# Substitutions in a nanobody against an ArpU family regulator

The nanobody covers a helical face and an adjoining loop of an ArpU family phage transcriptional regulator from Paenibacillaceae. All structures and binding outcomes here are computed, and none is measured experimentally.

Target sequence: MALAWDRYEGQVELFPVATVEEIRAAKSLLSRYRRMQSVVEDIERNGLDGIAPKALARYNAYKLKLQRTDRAIRLIQNEEIRRMIELRYINGLSYTTTVERFYWHRSTVDRKINRGIEAVANTLQMWE

Starting nanobody: EVQLVESGGGQVETGGSLRLSCQASGSNADKYNFAWFRQRPGKEREFVATIVNAGNLKTYGSSVKGRFTISRDNAKSTVYLQMNSLKPEDTAVYYCYAYLDDDDSWGQGTQVTVSS

A model of the two together, with the target as the first chain:
């Protein structure tokens, strides 16, 4: 297996990069992260006693997605980009607030966040 | 699509033990998560235990924790529920439940009766 090299703000990928569709899916997953986390936390606070079968299925699907997303974020090699993704999607800061935390123009922060989403997508498709 | 067949039910005295089995068949059966639910007389189905395929994470209902153990044998496509220290309140029809994303499937159930 030949190593695939790609430029992701210091990120080196061992496999082909994600498709446009996979990048859109990763962005969707990141955008839903906090909602999924809230559902999981509510269920865990109350325990599984009385859980309906379909709620059990959703709970476990969300837990798996959160775990895979967390791991993919940790594997972002560029620490600044990883922090941007964490602030925007995990901590739930607005886009505007996230941009204000960095020493870059908005368009540069936009590009770096997009690189982070691409890195997440590439990692997720590698585990499929 | 996964089909589930439960076995191992029966009658046992208080304090006794039983082991339920759930054999799974069908495409991608090895990728499903599994759970046991039970339906006590006059009650709705209630959660007993689940085993998640990823990481083999196990979770139990509070009334059975410490007494019941869920496990799976992927080579045999079988999920087990080991029930120890049985009480009359454990009397129920026990159902195997398979779930993966939006897909789910039920077995037909197996009766467990715990006598005084």
């Amino acid at each position: 297996m030949a190593l695939a090299w790609d430029r992701y703000e210091g990120q080196v990928e061992l496999f082909p990069v994600a498709t446009v569709e996979e990048i859109r899916a990763a962005k969707s997953l990141l955008s839903r992260y906090r909602r999924m986390q809230s559902v999981v936390e509510d269920i865990e606070r109350n325990g599984l006693d009385g859980i309906a079968p379909k709620a059990l299925a959703r709970y476990n699907a969300y837990k798996l997605k959160l775990q895979r997303t967390d791991r993919a974020i940790r594997l972002i090699q560029n620490e600044e980009i990883r922090r941007m993704i964490e602030l925007r999607y995990i901590n739930g800061l607005s886009y505007t607030t996230t941009v204000e935390r960095f020493y870059w123009h908005r368009s540069t922060v936009d590009r770096k966040i997009n690189r982070g989403i691409e890195a997440v997508a590439n990692t997720l498709q590698m585990w499929e | 699509e996964v089909q589930l067949v439960e076995s191992g039910g029966g009658q046992v005295e208080t304090g006794g033990s039983l082991r339920l089995s759930c054999q799974a068949s069908g495409s991608n059966a090895d990728k499903y998560n599994f759970a046991w639910f039970r339906q006590r007389p006059g009650k709705e189905r209630e959660f007993v235990a689940t085993i998640v395929n990823a990481g083999n994470l196990k979770t139990y209902g509070s009334s059975v924790k410490g007494r019941f153990t869920i496990s799976r044998d992927n080579a045999k496509s079988t999920v087990y529920l080991q029930m120890n220290s049985l009480k009359p309140e454990d009397t129920a029809v026990y159902y195997c439940y398979a779930y993966l994303d939006d897909d789910d499937s039920w077995g037909q159930g197996t009766q467990v009766t715990v006598s005084s």

Numbering is sequential along each chain and follows no antibody scheme. Initially, binder Phe47 packs against target Leu48, Ile51 and Leu56, while binder Ser62 hydrogen-bonds to target Asp49. Binder Phe37, Tyr97 and Trp106 surround target Pro53, and binder Val52 and Tyr99 reach target Asn60. Every substitution is in the binder, and each variant is compared with the template, the best design so far.

## V52D, Y97I and D101Y

With V52D, Y97I and D101Y, the binder is predicted to hold the target far less firmly. No reliable pose emerges, so the new contacts are unknown. The variant puts a charge where CDR2 Val52 packed against target Asn60 and removes the ring of CDR3 Tyr97 from target Pro53. Binder Asp101 only grazed target Ala57 and Ala61. The starting design remains the template.

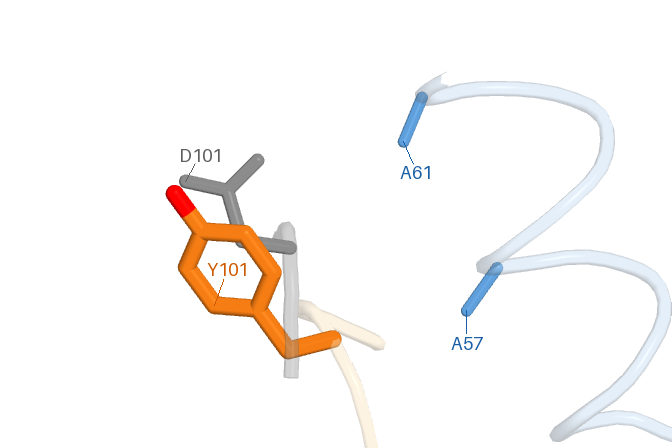
D101Y is shown near target Ala57 and Ala61, with the old side chain gray, the new one orange and target residues blue. Dashes in these pictures mark polar contacts in a single prediction; the discussion ignores those that don't recur across predictions.

## Y97L

Y97L alone looks like a large step backward in predicted binding, and the complex cannot be modelled with confidence. Binder Tyr97 packed against target Pro53 and hydrogen-bonded to its backbone. Leucine is hydrophobic but has neither a hydroxyl nor the flat aromatic face that stacks well on proline, which may explain the loss. The template stays.

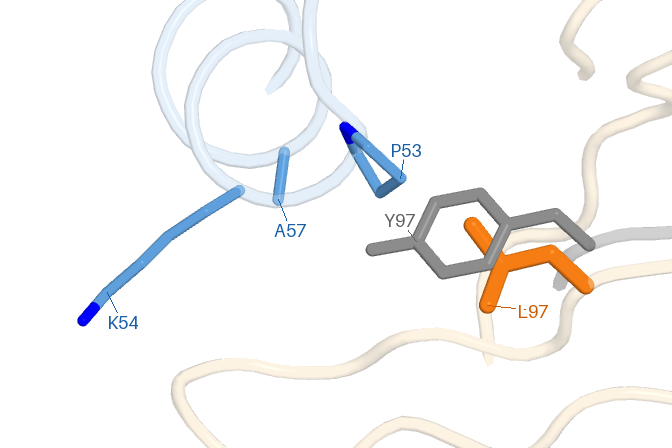
Y97L is shown with target Pro53, Lys54 and Ala57.

## T50I, Y97F, D101G and D104Q

The T50I, Y97F, D101G and D104Q variant is predicted to engage the target much less strongly than the template, again without a dependable pose. Position 97 keeps its ring but loses its hydroxyl. The variant also enlarges CDR2 Thr50 beside target Leu56 and removes the charge that paired binder Asp104 with target Lys54. These effects cannot be separated, and nothing is kept.

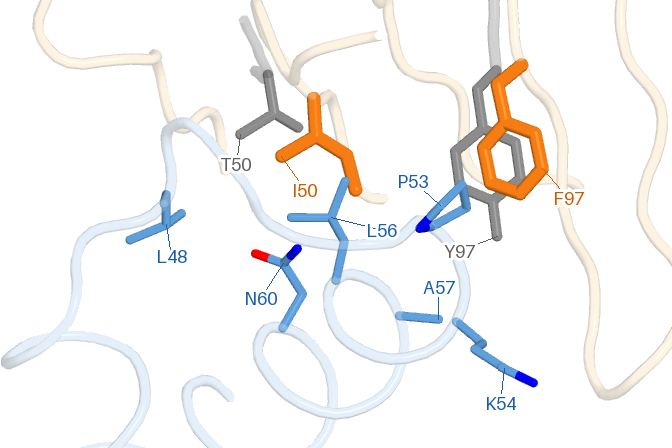
Y97F and T50I are shown with target Pro53, Leu56 and Asn60.

## Y32F, N33F and L100Y

With Y32F, N33F and L100Y, the modelled binder holds the target more firmly. None of the original residues makes steady contact, but the new CDR1 Phe33 packs against target Asn60 and Ala61. Its ring plausibly covers helix surface that asparagine left open, although no variant isolates it. Binder Phe32 and Tyr100 make no lasting contact.

Elsewhere, binder Thr50 gains a hydrogen bond to target Asn60, and binder Leu57 settles against target Lys63 and Gln67. Binder Tyr99 leaves target Leu56 and Asn60. Binder Tyr97 loses its hydrogen bond, so that bond appears dispensable here. This variant becomes the template.

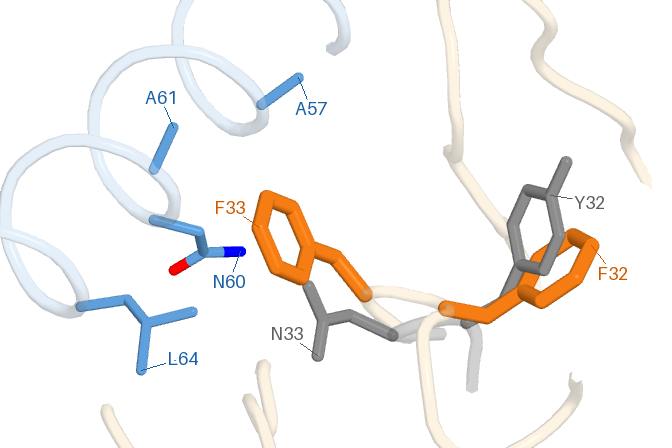
N33F and Y32F are shown with target Asn60, Ala61 and Leu64.

## A35F

A35F is a large setback in the prediction. CDR1 Ala35 only brushed target Leu56, whereas phenylalanine packs against both Leu56 and Ala57. However, binder Phe47, Thr50 and Val52 lose their packing on target Ile51, Leu56 and Leu64, respectively. The ring probably wedges into an already filled space and displaces its neighbours. Ala35 is retained.

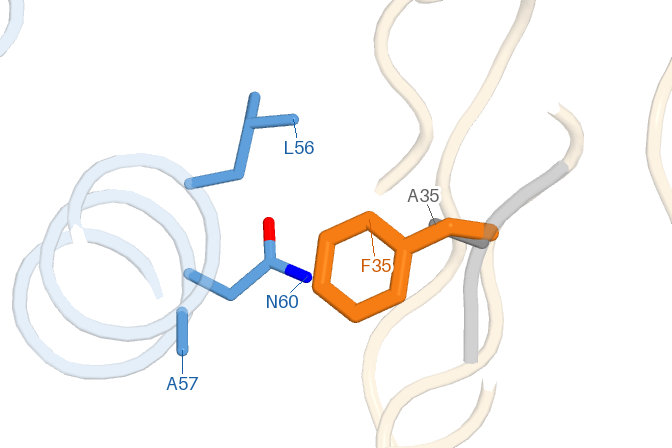
A35F is shown with target Leu56, Ala57 and Asn60.

## N56S, L57S, Y97G and Y99N

The N56S, L57S, Y97G and Y99N variant has much weaker computed binding than the template. In CDR2, Ser56 loses the hydrogen bond to target Gln67, and Ser57 retains little of leucine's packing along target Lys63, Leu64 and Gln67. In CDR3, Gly97 leaves target Pro53, although Asn99 still meets target Ala57. The smaller side chains appear to loosen both ends of the helical site, and they are discarded.

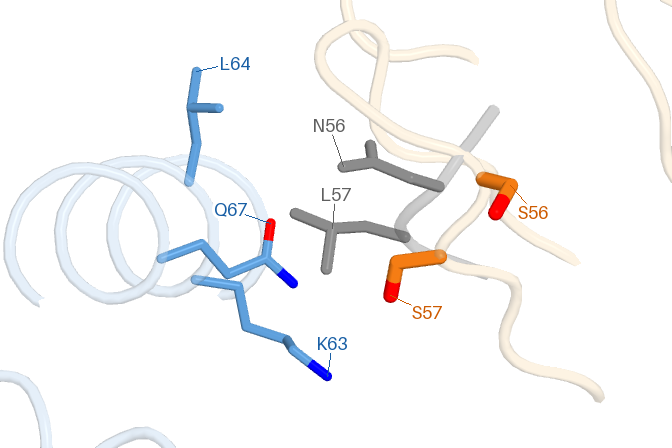
L57S and N56S are shown with target Lys63, Leu64 and Gln67.

## F33S, N56G and D104E

With F33S, N56G and D104E, the predicted hold on the target weakens. Binder Ser33 gives up the packing on target Asn60 and Ala61, Gly56 cannot make asparagine's bond to target Gln67, and other CDR2 contacts fall away. Binder Glu104 forms a salt bridge with target Lys54, and binder Tyr97 and Tyr99 gain hydrogen bonds, but these apparently do not compensate. The template is unchanged.

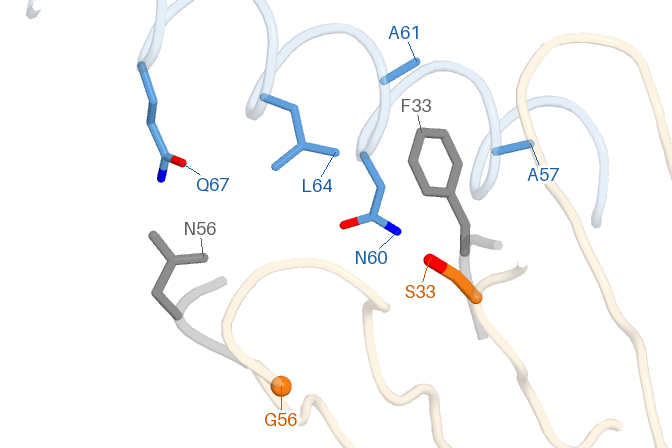
F33S and N56G are shown with target Asn60, Ala61 and Gln67.

## N28T, F33S, Y100L and D104E

The combination N28T, F33S, Y100L and D104E looks like a step backward in the model. Binder positions 28 and 100 stay clear of the target. Glu104 again pairs with target Lys54, while Ser33 again loses its contacts and binder Thr50 its bond to target Asn60. Since binder Asn56 is intact this time, the recurring pattern suggests that Phe33 helps seat CDR2. The template stands.

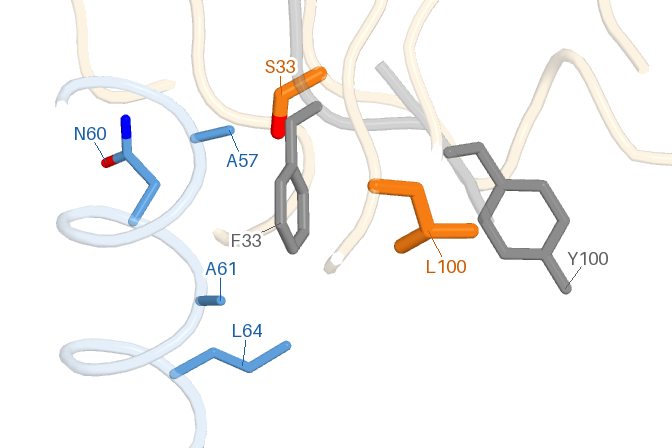
F33S and Y100L are shown with target Asn60, Ala61 and Leu64.

## T50P, T59S and Y97F

The T50P, T59S and Y97F variant is expected to engage the target far less strongly, and its placement is uncertain. Proline at binder position 50 cannot hydrogen-bond to target Asn60 as threonine did and may distort the strand. Binder Thr59, which packed on target Leu48 and bonded to target Tyr59, loses its methyl group, and binder Tyr97 loses its hydroxyl. None of these substitutions is kept.

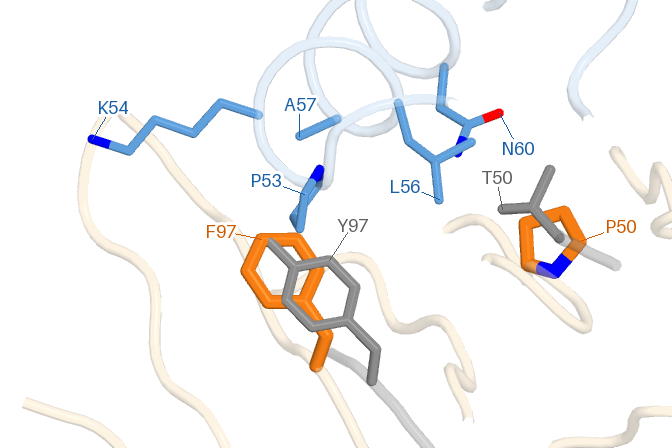
Y97F and T50P are shown with target Pro53, Leu56 and Asn60.

## F33K, N56R, L57Y and Y97P

With F33K, N56R, L57Y and Y97P, the computed hold is far weaker and no trustworthy pose is found. All the replaced residues contacted the target. Binder Lys33 and Arg56 bring positive charge toward a helix bearing target Lys63 and Arg68, while Pro97 removes the aromatic partner of target Pro53. Either could contribute, and the template is retained.

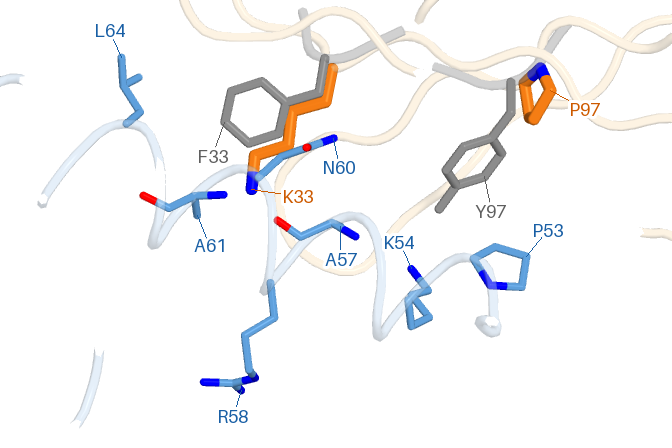
F33K and Y97P are shown near target Pro53, Asn60 and Ala61, with the variant laid onto the earlier design's pose.

## F33M, T50L and T59V

Predicted binding declines with F33M, T50L and T59V. Binder Met33 shifts from target Ala61 to Ala57 while still touching Asn60. Binder Leu50 packs against target Leu56, Tyr59 and Asn60, and binder Val59 stays on target Leu48. Neither has threonine's hydroxyl, so the bonds to target Asn60 and Tyr59 disappear. Added nonpolar packing seems a poor exchange for these bonds, and the variant is dropped.

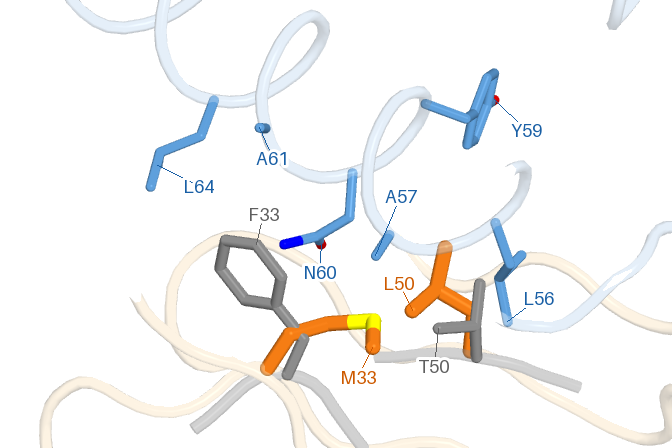
F33M and T50L are shown with target Leu56, Tyr59 and Asn60.

## L57I

The L57I variant is predicted to engage the target more strongly than the template. Binder Ile57 touches the same target residues as leucine: Lys63, Leu64 and Gln67. The backbone of binder Gly55 now hydrogen-bonds to target Gln67, and binder Phe33 trades target Ala61 for Leu56. Branching closer to the backbone may settle CDR2 against the helix. This variant becomes the template.

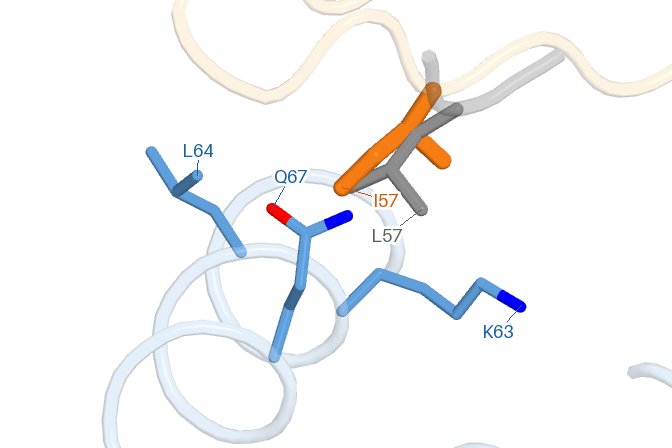
L57I is shown with target Lys63, Leu64 and Gln67.

## I57Y, T59E, Y99F and D102N

With I57Y, T59E, Y99F and D102N, the binder is expected to hold the target less firmly. Binder Tyr57 hydrogen-bonds to target Glu44 and Tyr59 but abandons Leu64 and Gln67, and the binder Gly55 bond is lost. Binder Glu59 loses threonine's bond to target Tyr59 and sits near target Glu44, where repulsion is likely. Binder Phe99 and Asn102 no longer touch target Lys54. The template stays.

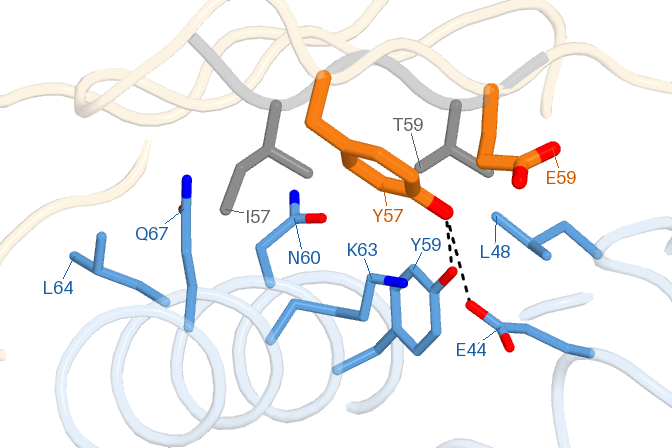
I57Y and T59E are shown with target Glu44, Tyr59, Lys63 and Leu64.

## N28T, A54S and D104E

Together, N28T, A54S and D104E amount to a predicted step backward. CDR2 Ser54 only skims target Leu64, where alanine packed, and binder Glu104 loses the salt bridge to target Lys54 that aspartate makes in this template. Binder Thr28 has no steady contact. Binder Asn56 replaces Gly55 in bonding to target Gln67. The cause is not isolated, and the template is kept.

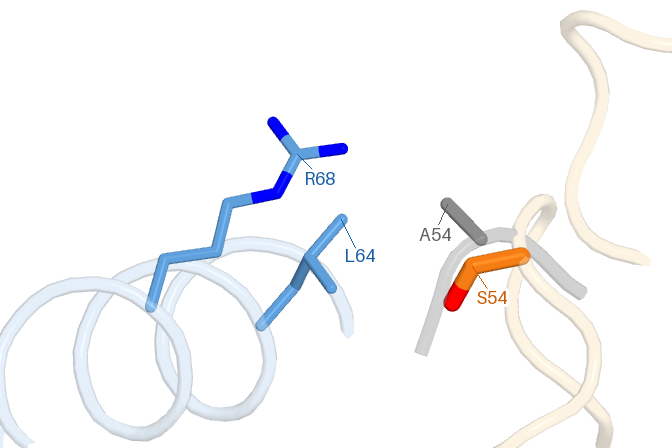
A54S is shown with target Leu64 and Arg68.

## F33L, G55Q, T59L and Y97F

The F33L, G55Q, T59L and Y97F variant engages the target far less strongly in the model. Binder Leu33 keeps target Asn60 but loses Leu56 and Ala57. Binder Gln55 and Leu59 forfeit hydrogen bonds to target Gln67 and Tyr59, respectively, and binder Val52 and Ile57 leave target Leu64. Binder Phe97 still packs on target Pro53, so that contact alone is apparently insufficient. Nothing carries forward.

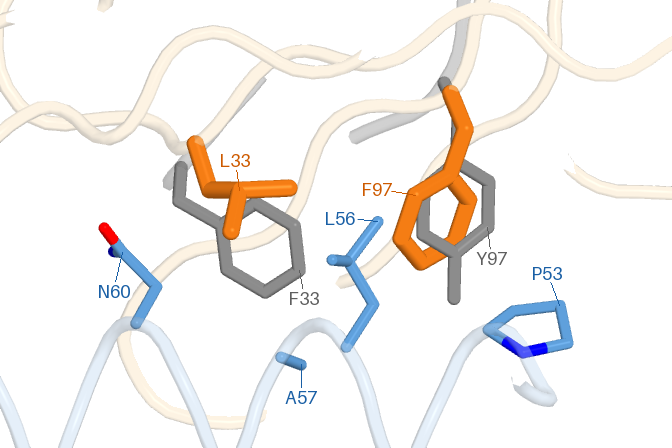
F33L and Y97F are shown with target Pro53, Leu56, Ala57 and Asn60.

## K31I, A54S, K58T and D101N

With K31I, A54S, K58T and D101N, the predicted hold becomes firmer. Binder Ser54 now preserves the packing on target Leu64 and hydrogen-bonds to target Arg68. The other substituted positions make no steady contact, but binder Phe32 now packs against target Asn60 and Ala61. These gains appear to outweigh binder Val52 leaving target Leu64 and binder Glu46 approaching the like-charged target Asp49.

A54S also occurs in an earlier, less favourable variant, so any benefit probably depends on context. Removing the lysines might ease the approach to a basic helix. This variant becomes the template.

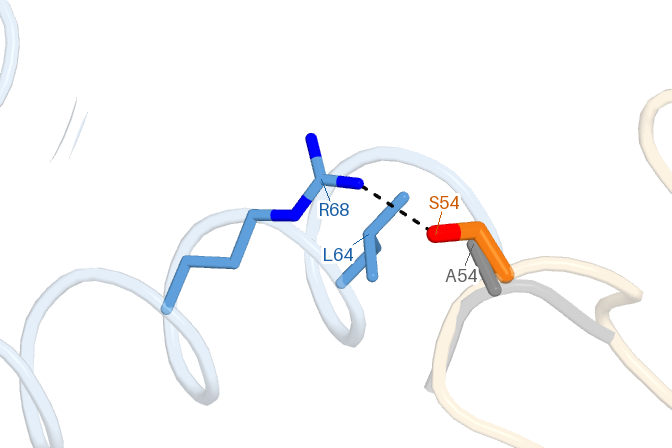
A54S is shown beside target Leu64 and Arg68.

## F32G, G55N, I57Q and Y97I

The F32G, G55N, I57Q and Y97I variant looks like a large loss in predicted binding. Binder Asn55 and Gln57 both hydrogen-bond to target Gln67, but isoleucine's packing along the helix is gone. Binder Gly32 leaves target Asn60 and Ala61, and binder Ile97 makes no steady contact with target Pro53. The new polar bonds seem unable to replace so much packing, and the template is unchanged.

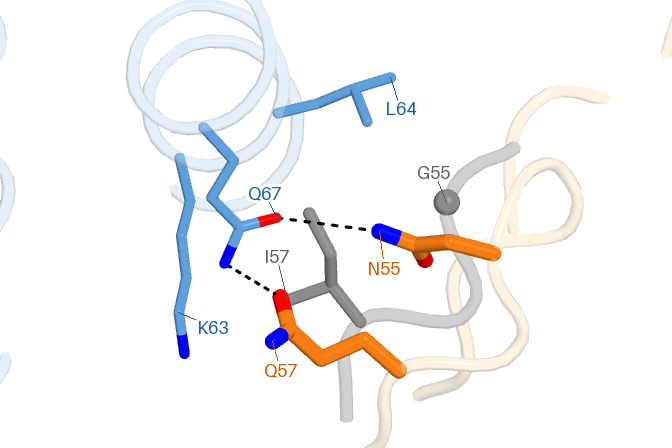
I57Q and G55N are shown with target Lys63, Leu64 and Gln67.

## F32L, S54I, G55T and Y97V

The F32L, S54I, G55T and Y97V variant is predicted to engage the target much less strongly, with no reliable pose. It removes the rings facing target Asn60, Ala61 and Pro53, along with the hydroxyl bonded to target Arg68. Threonine may also restrict CDR2 where glycine left it flexible. The template is retained.

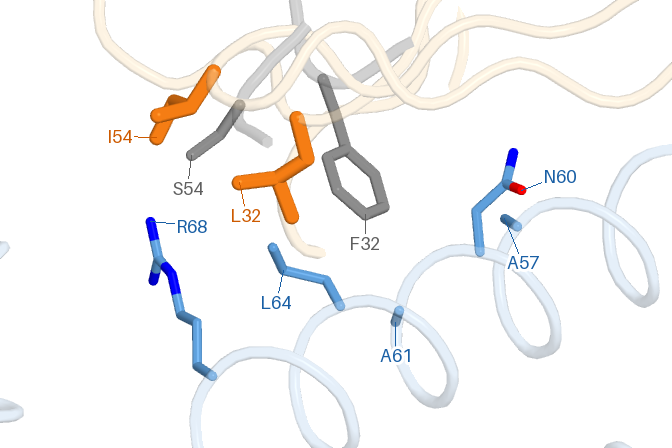
F32L and S54I are shown with target Asn60, Ala61, Leu64 and Arg68.

## The final design

The best design carries K31I, Y32F, N33F, A54S, L57I, K58T, L100Y and D101N. Its predicted binding is far better than that of the starting nanobody, and its interface is modelled with confidence.

Final nanobody: EVQLVESGGGQVETGGSLRLSCQASGSNADIFFFAWFRQRPGKEREFVATIVNSGNITTYGSSVKGRFTISRDNAKSTVYLQMNSLKPEDTAVYYCYAYYNDDDSWGQGTQVTVSS

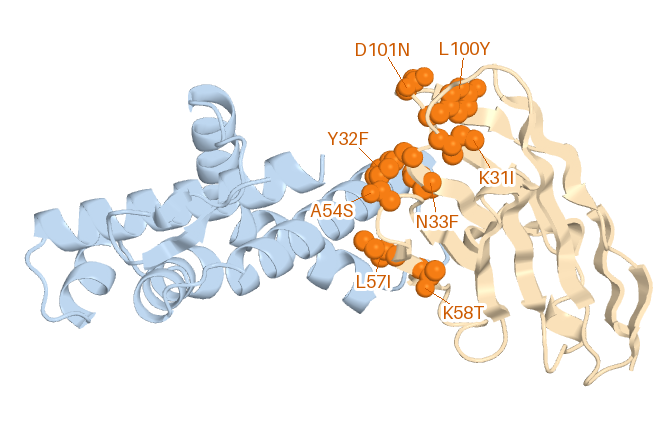
The final complex shows the target in pale blue, the binder in pale orange and the side chains that differ from the start as orange spheres.

## What the predictions favor

The predictions favor aromatic packing along the target's helix. Binder Tyr97 and Trp106 cover target Pro53, while binder Phe32, Phe33, Phe37 and Tyr99 cover target Leu56, Ala57, Asn60 and Ala61. Every variant replacing Tyr97 fares far worse, although only Y97L tests that position alone. Binder Phe47 and Ser62, never varied, hold the target loop around Asp49.

In CDR2, they favor compact side chains that both pack and hydrogen-bond: binder Thr50 at target Asn60, Thr59 at target Tyr59 and, in the final context, Ser54 at target Arg68. Isoleucine at binder position 57 suits target Lys63, Leu64 and Gln67.

The predictions argue against bulk at binder position 35 and, less directly, against shrinking the interface rings, removing the threonine hydroxyls or placing an acid near target Glu44. Across these variants, a new contact seldom makes up for disturbing established packing.